Side-chain replacements in a minibinder against 2-dehydropantoate 2-reductase

The target is 2-dehydropantoate 2-reductase from the Terrabacteria group.

Target sequence: MKYGIIGAGAMGIRYGVMMQENAGIEVDYIETWESNLAKIKEQGGVLVARDHQNRHLVPVNIYRPEECHGHPDVWIIFKKQMQLADELERDSRAGLFHPDQYVFSAMNGMGHLKNCAVFPN

Starting binder sequence: PLRTLYLDIIFPASDDDDDDDDDASVFLDPEFRRILRLIVRGFRRLMPIDRLVLRLRRIPPGEADLFDPDANSRYYTFTMDEYEQLMDNN

Computed backbone of the complex, before any changes:
Amino acid sequence: MKYGIIGAGAMGIRYGVMMQENAGIEVDYIETWESNLAKIKEQGGVLVARDHQNRHLVPVNIYRPEECHGHPDVWIIFKKQMQLADELERDSRAGLFHPDQYVFSAMNGMGHLKNCAVFPN
Amino acid sequence: PLRTLYLDIIFPASDDDDDDDDDASVFLDPEFRRILRLIVRGFRRLMPIDRLVLRLRRIPPGEADLFDPDANSRYYTFTMDEYEQLMDNN
């Protein structure tokens, strides 16, 4: 089963690298933040710190929405509420979403749920 | 304060005639259970989670309903103990 991560910020990268290294899962990353994408492509991956003295480079399959042809079975979305609608529009227009896929949009709440505006009740 | 993970989940439509009551039946689907376990386990390795809130929807990805926060959706709330009991099904 192939996974895709939408949003290659700090949390998306931590989650995706864990999937790759700890579970041996193939992951495609979608990134629309151009400077971050360019940095990761120039490095040939992301730097993951294991201790104070050493970091290792983890190769990642990272693309603009329009460049990805991976066709994952499961998407995991790490986008802030304010950016989510615009991201979904661009990703849909690029042809990333298909009826046979699962989509998980993740939010983290603390305390009285004040950071969970995407899923209010 | 409790740490809550919210997952808004879109899953493939069934080939059978779907009724409104069938959203929860996805918890019986072995493929969905495998995916959910993997995803929740991944989040638990990165942060403590006390509760899990799931919104379950059978719509194609990229539909307008992804953007509609007031849709008549069911939310399922679990403590992590309740979640573990649900997913362990003996």
């Amino acid at each position: 089963m192939k996974y895709g991560i939408i949003g290659a910020g700090a949390m998306g990268i931590r989650y995706g690298v864990m999937m790759q290294e700890n579970a041996g899962i193939e992951v495609d990353y979608i990134e629309t933040w151009e400077s971050n994408l360019a940095k990761i492509k120039e490095q040939g991956g992301v730097l993951v710190a294991r201790d104070h003295q050493n970091r290792h480079l983890v190769p990642v399959n990272i693309y603009r929405p329009e460049e990805c042809h991976g066709h994952p079975d499961v998407w995991i979305i790490f986008k802030k509420q304010m950016q989510l609608a615009d991201e979904l529009e661009r990703d849909s227009r690029a042809g990333l979403f298909h009826p046979d896929q699962y989509v998980f949009s993740a939010m983290n709440g603390m305390g009285h749920l004040k950071n969970c505006a995407v899923f209010p009740n | 304060p409790l740490r809550t993970l919210y997952l808004d989940i879109i899953f493939p439509a069934s080939d059978d005639d779907d009724d409104d009551d069938d959203d929860a039946s996805v918890f019986l689907d072995p493929e969905f259970r495998r995916i959910l376990r993997l995803i929740v386990r991944g989040f638990r390795r990165l942060m403590p989670i006390d509760r899990l809130v799931l919104r379950l929807r059978r719509i194609p990805p990229g539909e307008a309903d992804l953007f509609d926060p007031d849709a008549n959706s069911r939310y399922y709330t679990f403590t992590m103990d309740e979640y573990e009991q649900l997913m362990d099904n003996n």

Every structure and outcome described here is computed, and none is measured.

1. Predicted binding to the target under I10Y/F67L is preserved. Position 10, in the binder's first strand, keeps its backbone hydrogen bond to target Val103, and the new tyrosine also rests against that valine. Binder Leu67 loses the loop contact that phenylalanine makes with target Ala85, and binder Thr4 loses its backbone bond to target Gly109. Gains and losses may cancel, and the starting design remains the parent sequence.

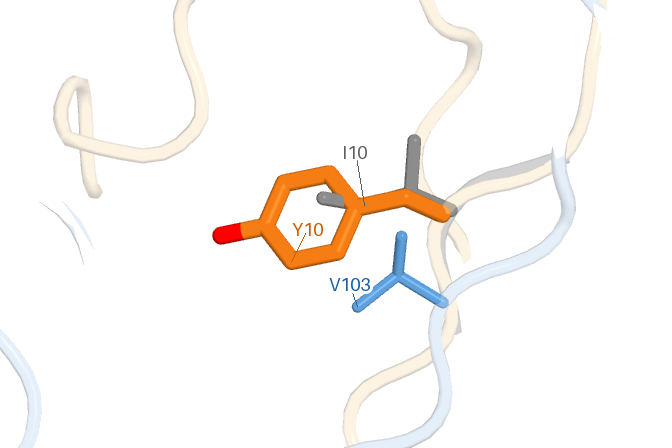
I10Y beside target Val103, with the old side chain in gray, the new one in orange and the target in blue. The close-ups each come from a single predicted structure, whose polar contacts are dashed; the discussion ignores those that don't recur across predictions.

2. Consider L2I/Y6E/L7F/I35M, which is predicted to worsen binding greatly. In the first strand, binder Tyr6 lies against target Met107, Leu113 and Phe119. Glutamate keeps only the backbone bond to Met107, plausibly because a short, charged side chain suits this greasy patch poorly. Binder Phe7 adds target Phe104, Met35 keeps the partners of isoleucine, and position 2 loses only glancing contacts. Position 6 is the leading suspect, though it is not tested alone.

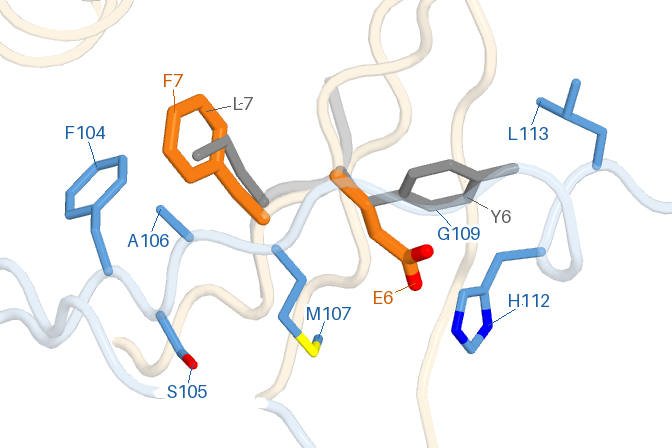
Y6E and L7F near target Phe104, Ala106, Met107 and Leu113.

3. According to the structural model, Y6R/I39V/G62D/L66I decreases binding to the target. Binder Arg6 still reaches target Leu113 and Phe119 but holds Met107 only through the backbone, while binder Val39 keeps the partners of isoleucine. In the binder's loop, Asp62 makes no lasting contact and Ile66 trades target Leu88 for Phe97. Hydrogen bonds from binder Thr4 and Glu31 also disappear, so no single cause stands out.

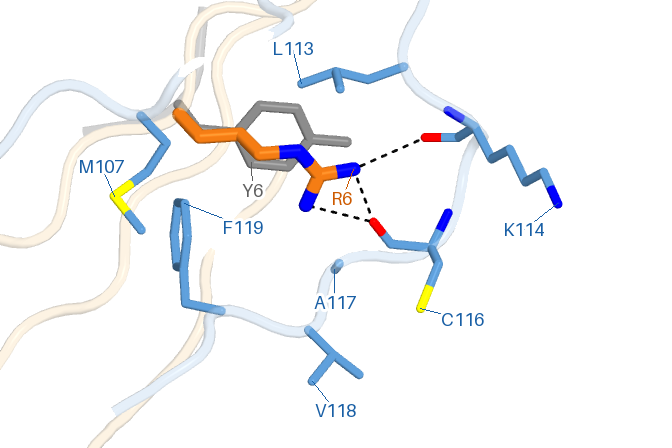
Y6R with target Met107, Leu113 and Phe119.

4. With P12I/L38R in place, the modelled binder appears to fall far short of the parent sequence. Binder Pro12, just past the first strand, sits against target Asp100, Gln101 and Tyr102. Isoleucine instead meets target Phe97, His98 and Pro99, and binder Pro61 loses target Phe97 and Val103. Proline's rigid ring may set the chain's path here. Binder Arg38 retains target Tyr3 and Ile25, but brings a charge to largely nonpolar neighbors.

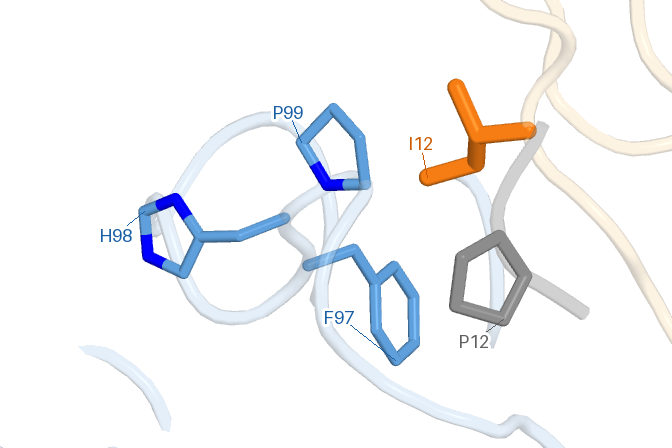
P12I near target Phe97, His98 and Pro99, with the old binder laid onto the new pose.

5. Should R3K/R55I/F67I/Y75I be made, recognition of the target is expected to deteriorate sharply. Two aromatic contacts go: binder Phe67 with target Ala85, and binder Tyr75, in the third strand, with target Phe119. Binder positions 3 and 55 have little contact to lose, but Glu31 comes away from target Met1 and Tyr102. Since variant 1 tolerates losing the ring at position 67, that loss alone is an unlikely explanation.

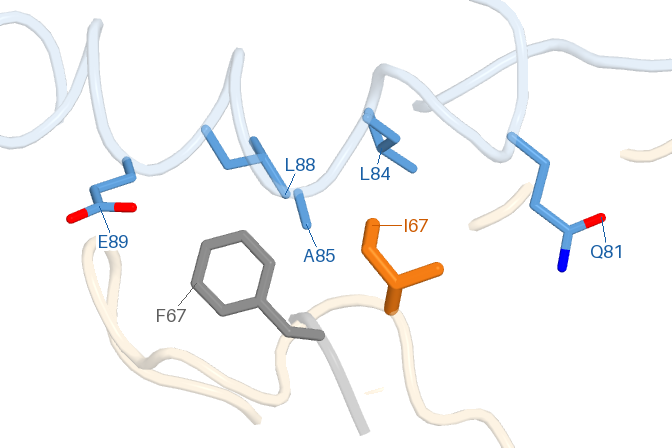
F67I near target Ala85 and Leu88.

6. After P1F/R3Q/E31Q/Y75M, the computed affinity for the target is about the same. Gln31, in the binder's second helix, stays against target Met1 and Tyr102 without glutamate's hydrogen bond to the tyrosine, and binder Met75 gives up target Phe119. Neither interaction therefore seems essential. Binder Phe1 finds no partner and Gln3 only grazes the target. The parent sequence is still the starting design.

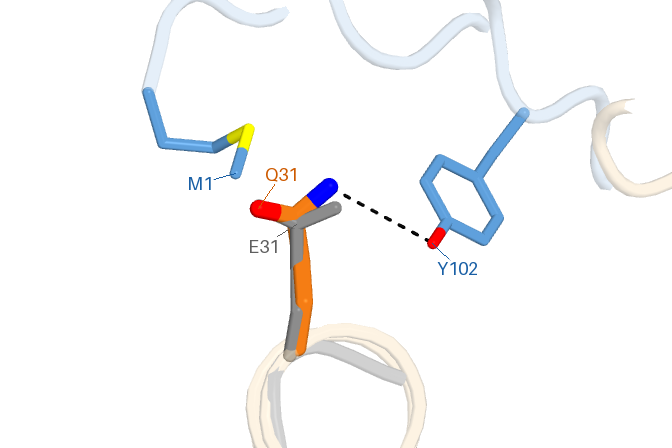
E31Q beside target Met1 and Tyr102.

7. Predicted binding under T4N/F32M/I39A/F67N is impaired. Ile39, in the binder's second helix, fits among target Tyr3, Ile76 and Phe104. Alanine reaches only Phe104 of these, probably leaving a hydrophobic hollow underfilled. Binder Asn4 exchanges contact with target Leu113 for a hydrogen bond to the Gly111 backbone, binder Met32 keeps target Tyr102, and binder Asn67 loses target Ala85. These replacements may share the cost.

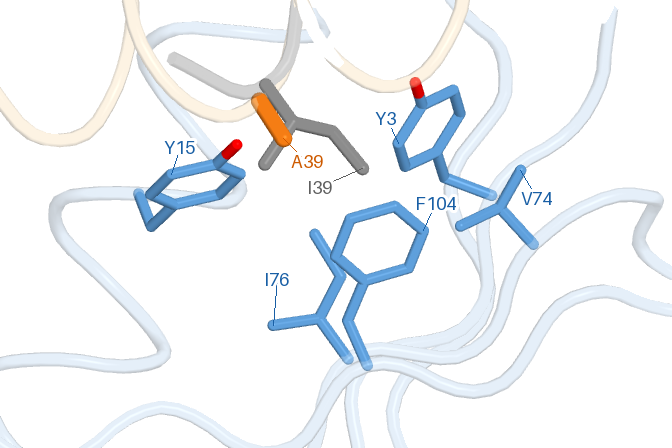
I39A among target Tyr3, Tyr15, Ile76 and Phe104.

8. Consider P48I/I59R/E63P/N72K, which tends to improve binding in the model. All four lie in binder loops, and none of the original residues holds the target steadily. Only Arg59 gains contacts, lying along target His98 and Pro99 and hydrogen bonding to the His98 backbone. Arginine's reach and donor groups suit an exposed loop carbonyl, making it the likeliest contributor, though it is not isolated. Elsewhere, target Phe97 passes from binder Pro61 to Leu66, and binder Thr4 loses its backbone bond. All four replacements enter the parent sequence.

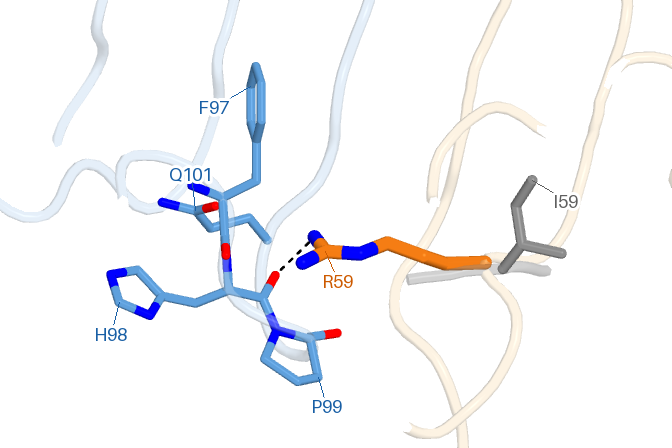
I59R near target Phe97, His98 and Pro99.

9. According to the structural model, P12A/E31D/F32M/V53T decreases binding relative to the new parent sequence. Binder Ala12 loses target Gln101, and the shorter Asp31 loses target Met1 and merely brushes Tyr102. Binder Met32 adds target Phe104, while Thr53, like valine, stays off the interface. Given the tolerated glutamine in variant 6, length may matter more than charge at position 31.

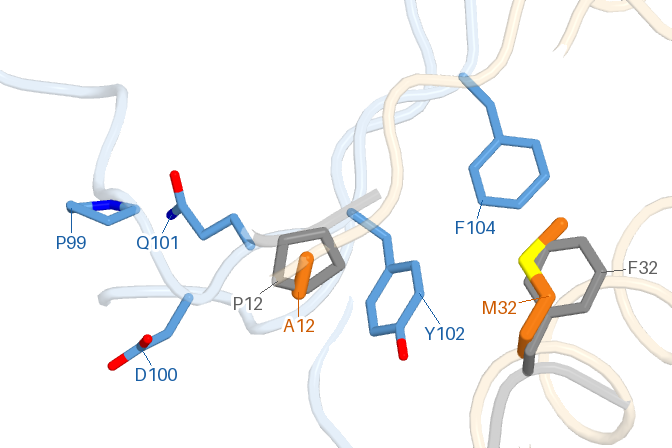
P12A and F32M with target Asp100, Gln101, Tyr102 and Phe104.

10. With I9M/I35Y/L38Y/M47T in place, the binder is predicted to underperform the parent sequence by a wide margin. It cannot be placed reliably, so its new contacts are unknown. In the parent sequence, binder Ile9 touches target Phe104, binder Ile35 nestles among target Met1, Val74, Tyr102 and Phe104, and binder Leu38 meets target Tyr3 and Ile25. Binder Met47 is peripheral. Two bulky tyrosines might overcrowd this helix face.

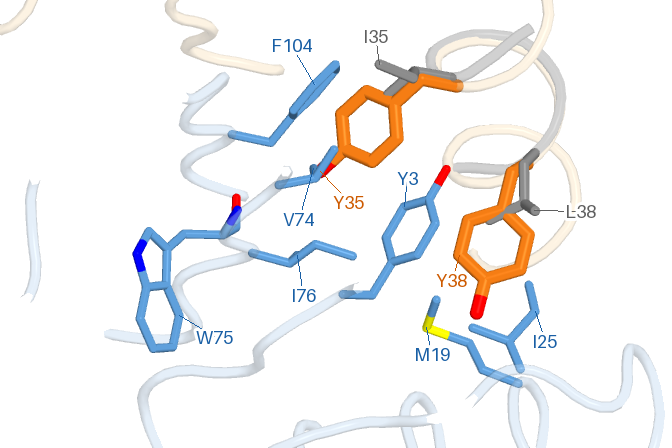
I35Y and L38Y, laid onto the earlier design's pose, near target Tyr3, Ile25, Val74 and Phe104.

11. Should R45K/Y75F be made, predicted recognition of the target continues essentially unaltered. Binder Lys45 leans on target Met18 just as arginine does, suggesting that either hydrocarbon stem will serve. Binder Tyr75, which now touches target Pro120, loses that contact as phenylalanine, while binder Tyr6 regains its packing against target Met107. Neither replacement is kept.

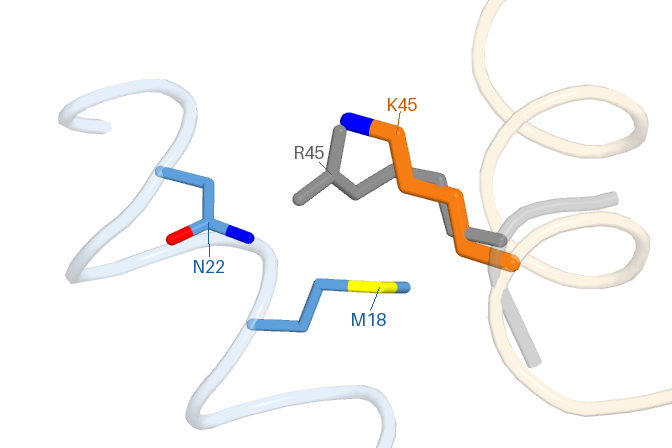
R45K beside target Met18 and Asn22.

12. After G42W/M47A/R59S/T77F, the predicted affinity is lower. Binder Trp42 spreads over target Tyr15, Met18, Met19 and Ile25, where glycine hardly makes contact, and binder Phe77 gains target Phe119. Position 47 stays marginal. However, binder Ser59 keeps only target Pro99, losing the hydrogen bond to His98, and binder Leu38 loses target Ile25. The added aromatic surface apparently fails to make up for these losses.

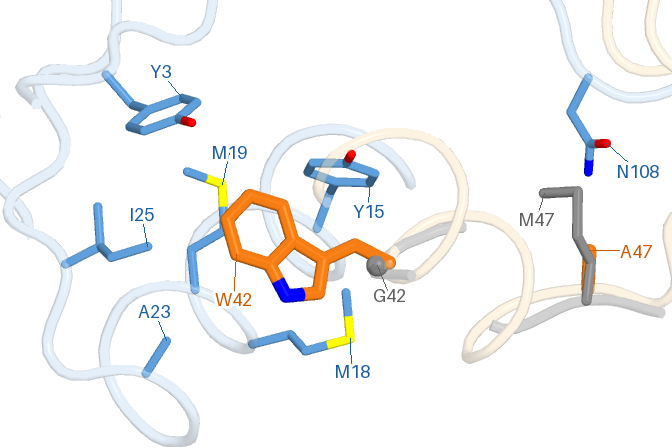
G42W and M47A with target Tyr15, Met18, Met19, Ile25 and Asn108.

13. Modelled binding under P12W/L46D/V53W/R59W is severely impaired, and the binder shifts on the target. Binder Leu46 covers target Arg14, Tyr15 and Met18, whereas aspartate keeps only Arg14, forming a salt bridge. Binder Trp12 moves toward target Phe97, His98 and Pro99, while binder Trp59 leaves that loop for target Leu88 and Glu89. Binder Trp53 has no steady partner. The new contacts probably reflect displacement more than a closer fit.

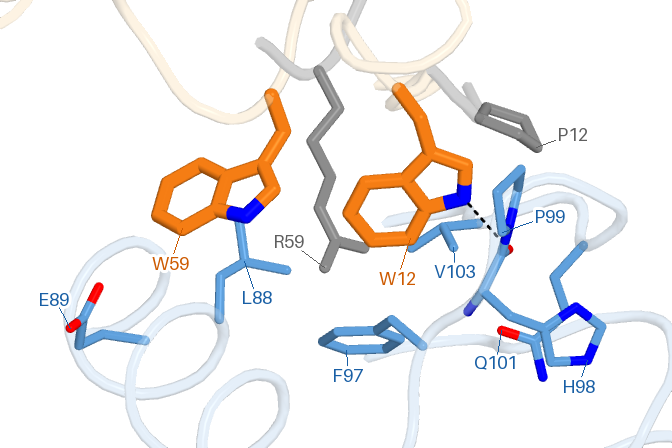
P12W and R59W near target Leu88, Glu89, Phe97 and His98, with the old binder laid onto the new pose.

14. Consider D8I/P12F/R59M/L66I, which is expected to worsen binding greatly. No dependable arrangement of the complex emerges. In the parent sequence, binder Asp8 pairs its backbone with target Ser105 and touches Met107, while binder Pro12, Arg59 and Leu66 hold the target stretch from Phe97 to Tyr102. Disturbing several holds on one stretch could explain the drop, but there are no new contacts to confirm it.

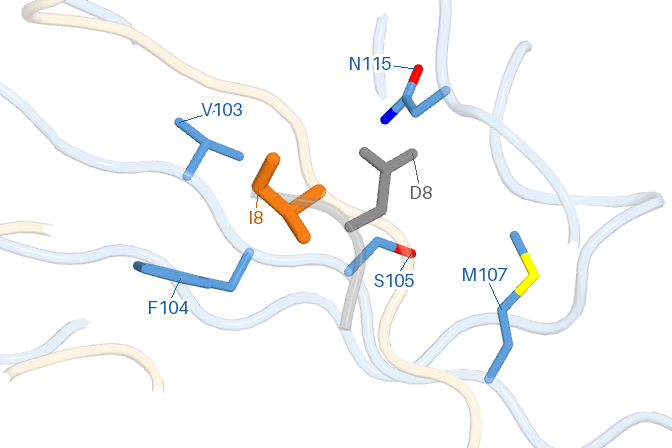
D8I near target Val103, Ser105 and Met107.

15. According to the structural model, I10H/F43L leaves binding largely unaffected. Binder His10 loses side-chain contact with target Val103 but keeps the backbone bond, which, as in variant 1, seems to be what matters. Binder Leu43 gives up target Ala106 yet still meets Tyr15 and Phe78, so a smaller hydrophobic group appears adequate. The parent sequence stays as it is.

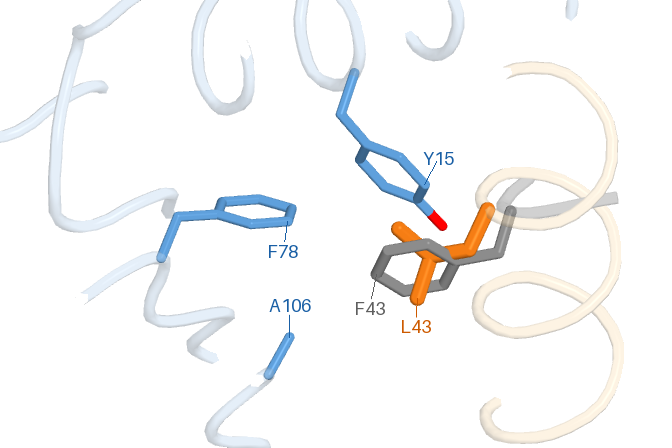
F43L among target Tyr15, Phe78 and Ala106.

16. With I35L/L46M/M47G/R55E in place, the modelled binder appears to underperform the parent sequence. Binder Leu35 and Met46 keep the old partners and add target Tyr3 and Met11, respectively. Binder positions 47 and 55 lose only faint contacts, and Phe32 comes off target Tyr102. The contacts do not clearly explain the decline, although a flexible glycine just after the helix might loosen it.

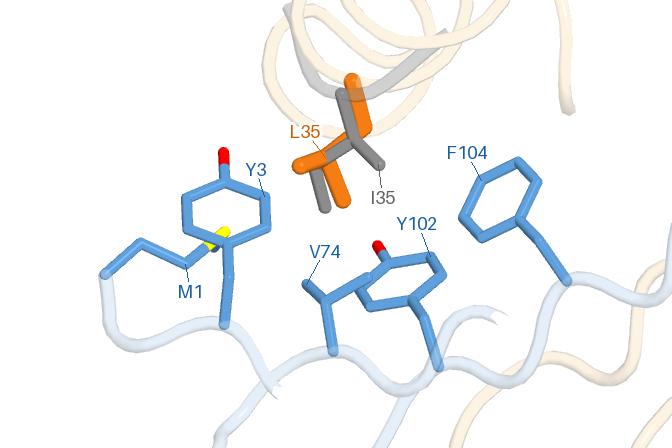
I35L among target Met1, Tyr3, Val74, Tyr102 and Phe104.

17. Should F32K/F43K/V53A/R59W be made, recognition of the target is predicted to deteriorate steeply. The model finds no trustworthy placement, leaving only the old contacts to reason from. Binder Phe32 faces target Tyr102, and binder Phe43 faces target Tyr15, Phe78 and Ala106, so lysines would probably bury charge against nonpolar surface. The variant also removes the arginine that bonds to target His98, while binder Val53 has no steady contact to lose.

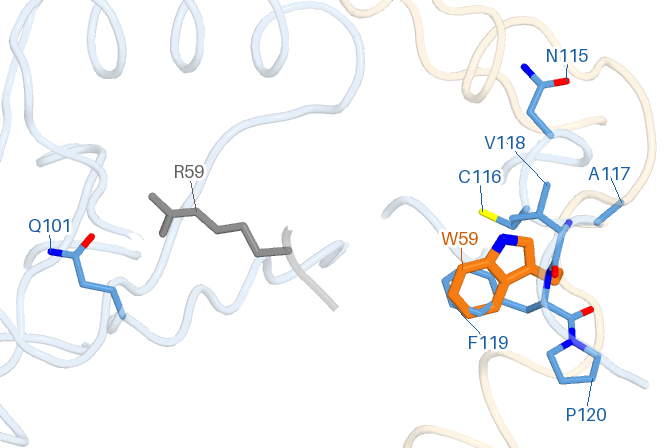
R59W, laid onto the earlier design's pose, with target Gln101, Asn115 and Phe119.

18. After Y6R/D22L, the computed affinity for the target is higher. In the parent sequence, binder Tyr6 now offers just its backbone bond to target Met107. Arginine keeps that bond and adds contact with target Asn108, while binder Ala13 settles against target Pro99. Binder position 22, in a loop, has no steady contact before or after, though an indirect effect is possible. Y6R also appears in the weaker variant 3, so its value may depend on the accompanying residues. Both replacements are carried forward.

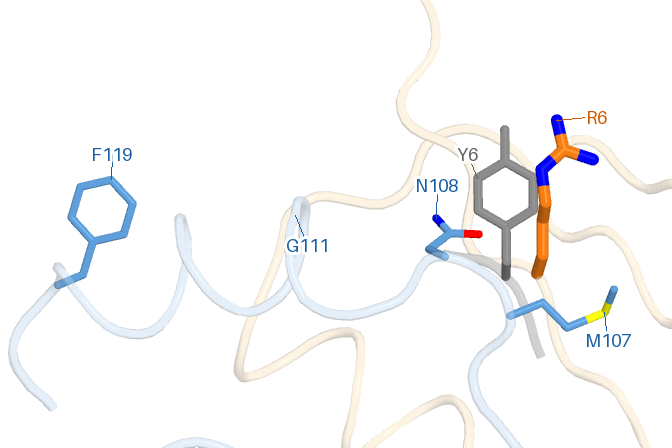
Y6R near target Met107, Asn108, Gly111 and Phe119.

The best design overall is variant 18, which carries Y6R/D22L/P48I/I59R/E63P/N72K. Its interface is modelled with confidence, and it is predicted to bind better than the starting design.

Final binder sequence: PLRTLRLDIIFPASDDDDDDDLDASVFLDPEFRRILRLIVRGFRRLMIIDRLVLRLRRRPPGPADLFDPDAKSRYYTFTMDEYEQLMDNN

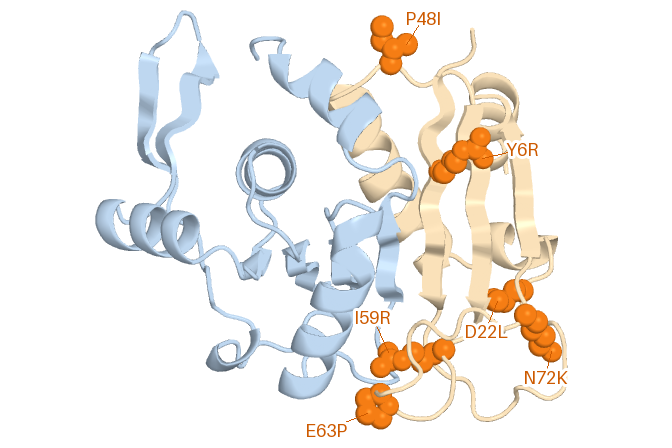
The whole final complex, with the target in pale blue, the binder in pale orange and side chains that differ from the start as orange spheres.

The predictions favor a binder strand paired with the target's backbone, with positions 6, 8 and 10 bonding to target Met107, Ser105 and Val103. Position 10 accepts isoleucine, tyrosine or histidine. At position 6, tyrosine or arginine looks preferable to glutamate. Proline is favored at position 12, since every variant replacing it fares worse, though always alongside other replacements. Arginine is favored at position 59, where it reaches the backbone of target Phe97 and His98 in the final complex, while binder Leu66 covers Phe97.

The predictions also favor a closely fitted hydrophobic face on the second helix: binder Phe32, Ile35, Leu38 and Ile39 against the target surface around Tyr3, Tyr102 and Phe104, then phenylalanine or leucine at 43 and leucine at 46 around target Tyr15. There is room for glutamine at binder position 31, lysine at 45, and methionine or phenylalanine at 75. The combined replacements argue against putting charge on the hydrophobic face, shrinking position 39, or crowding the helix with large aromatics simply to add contacts.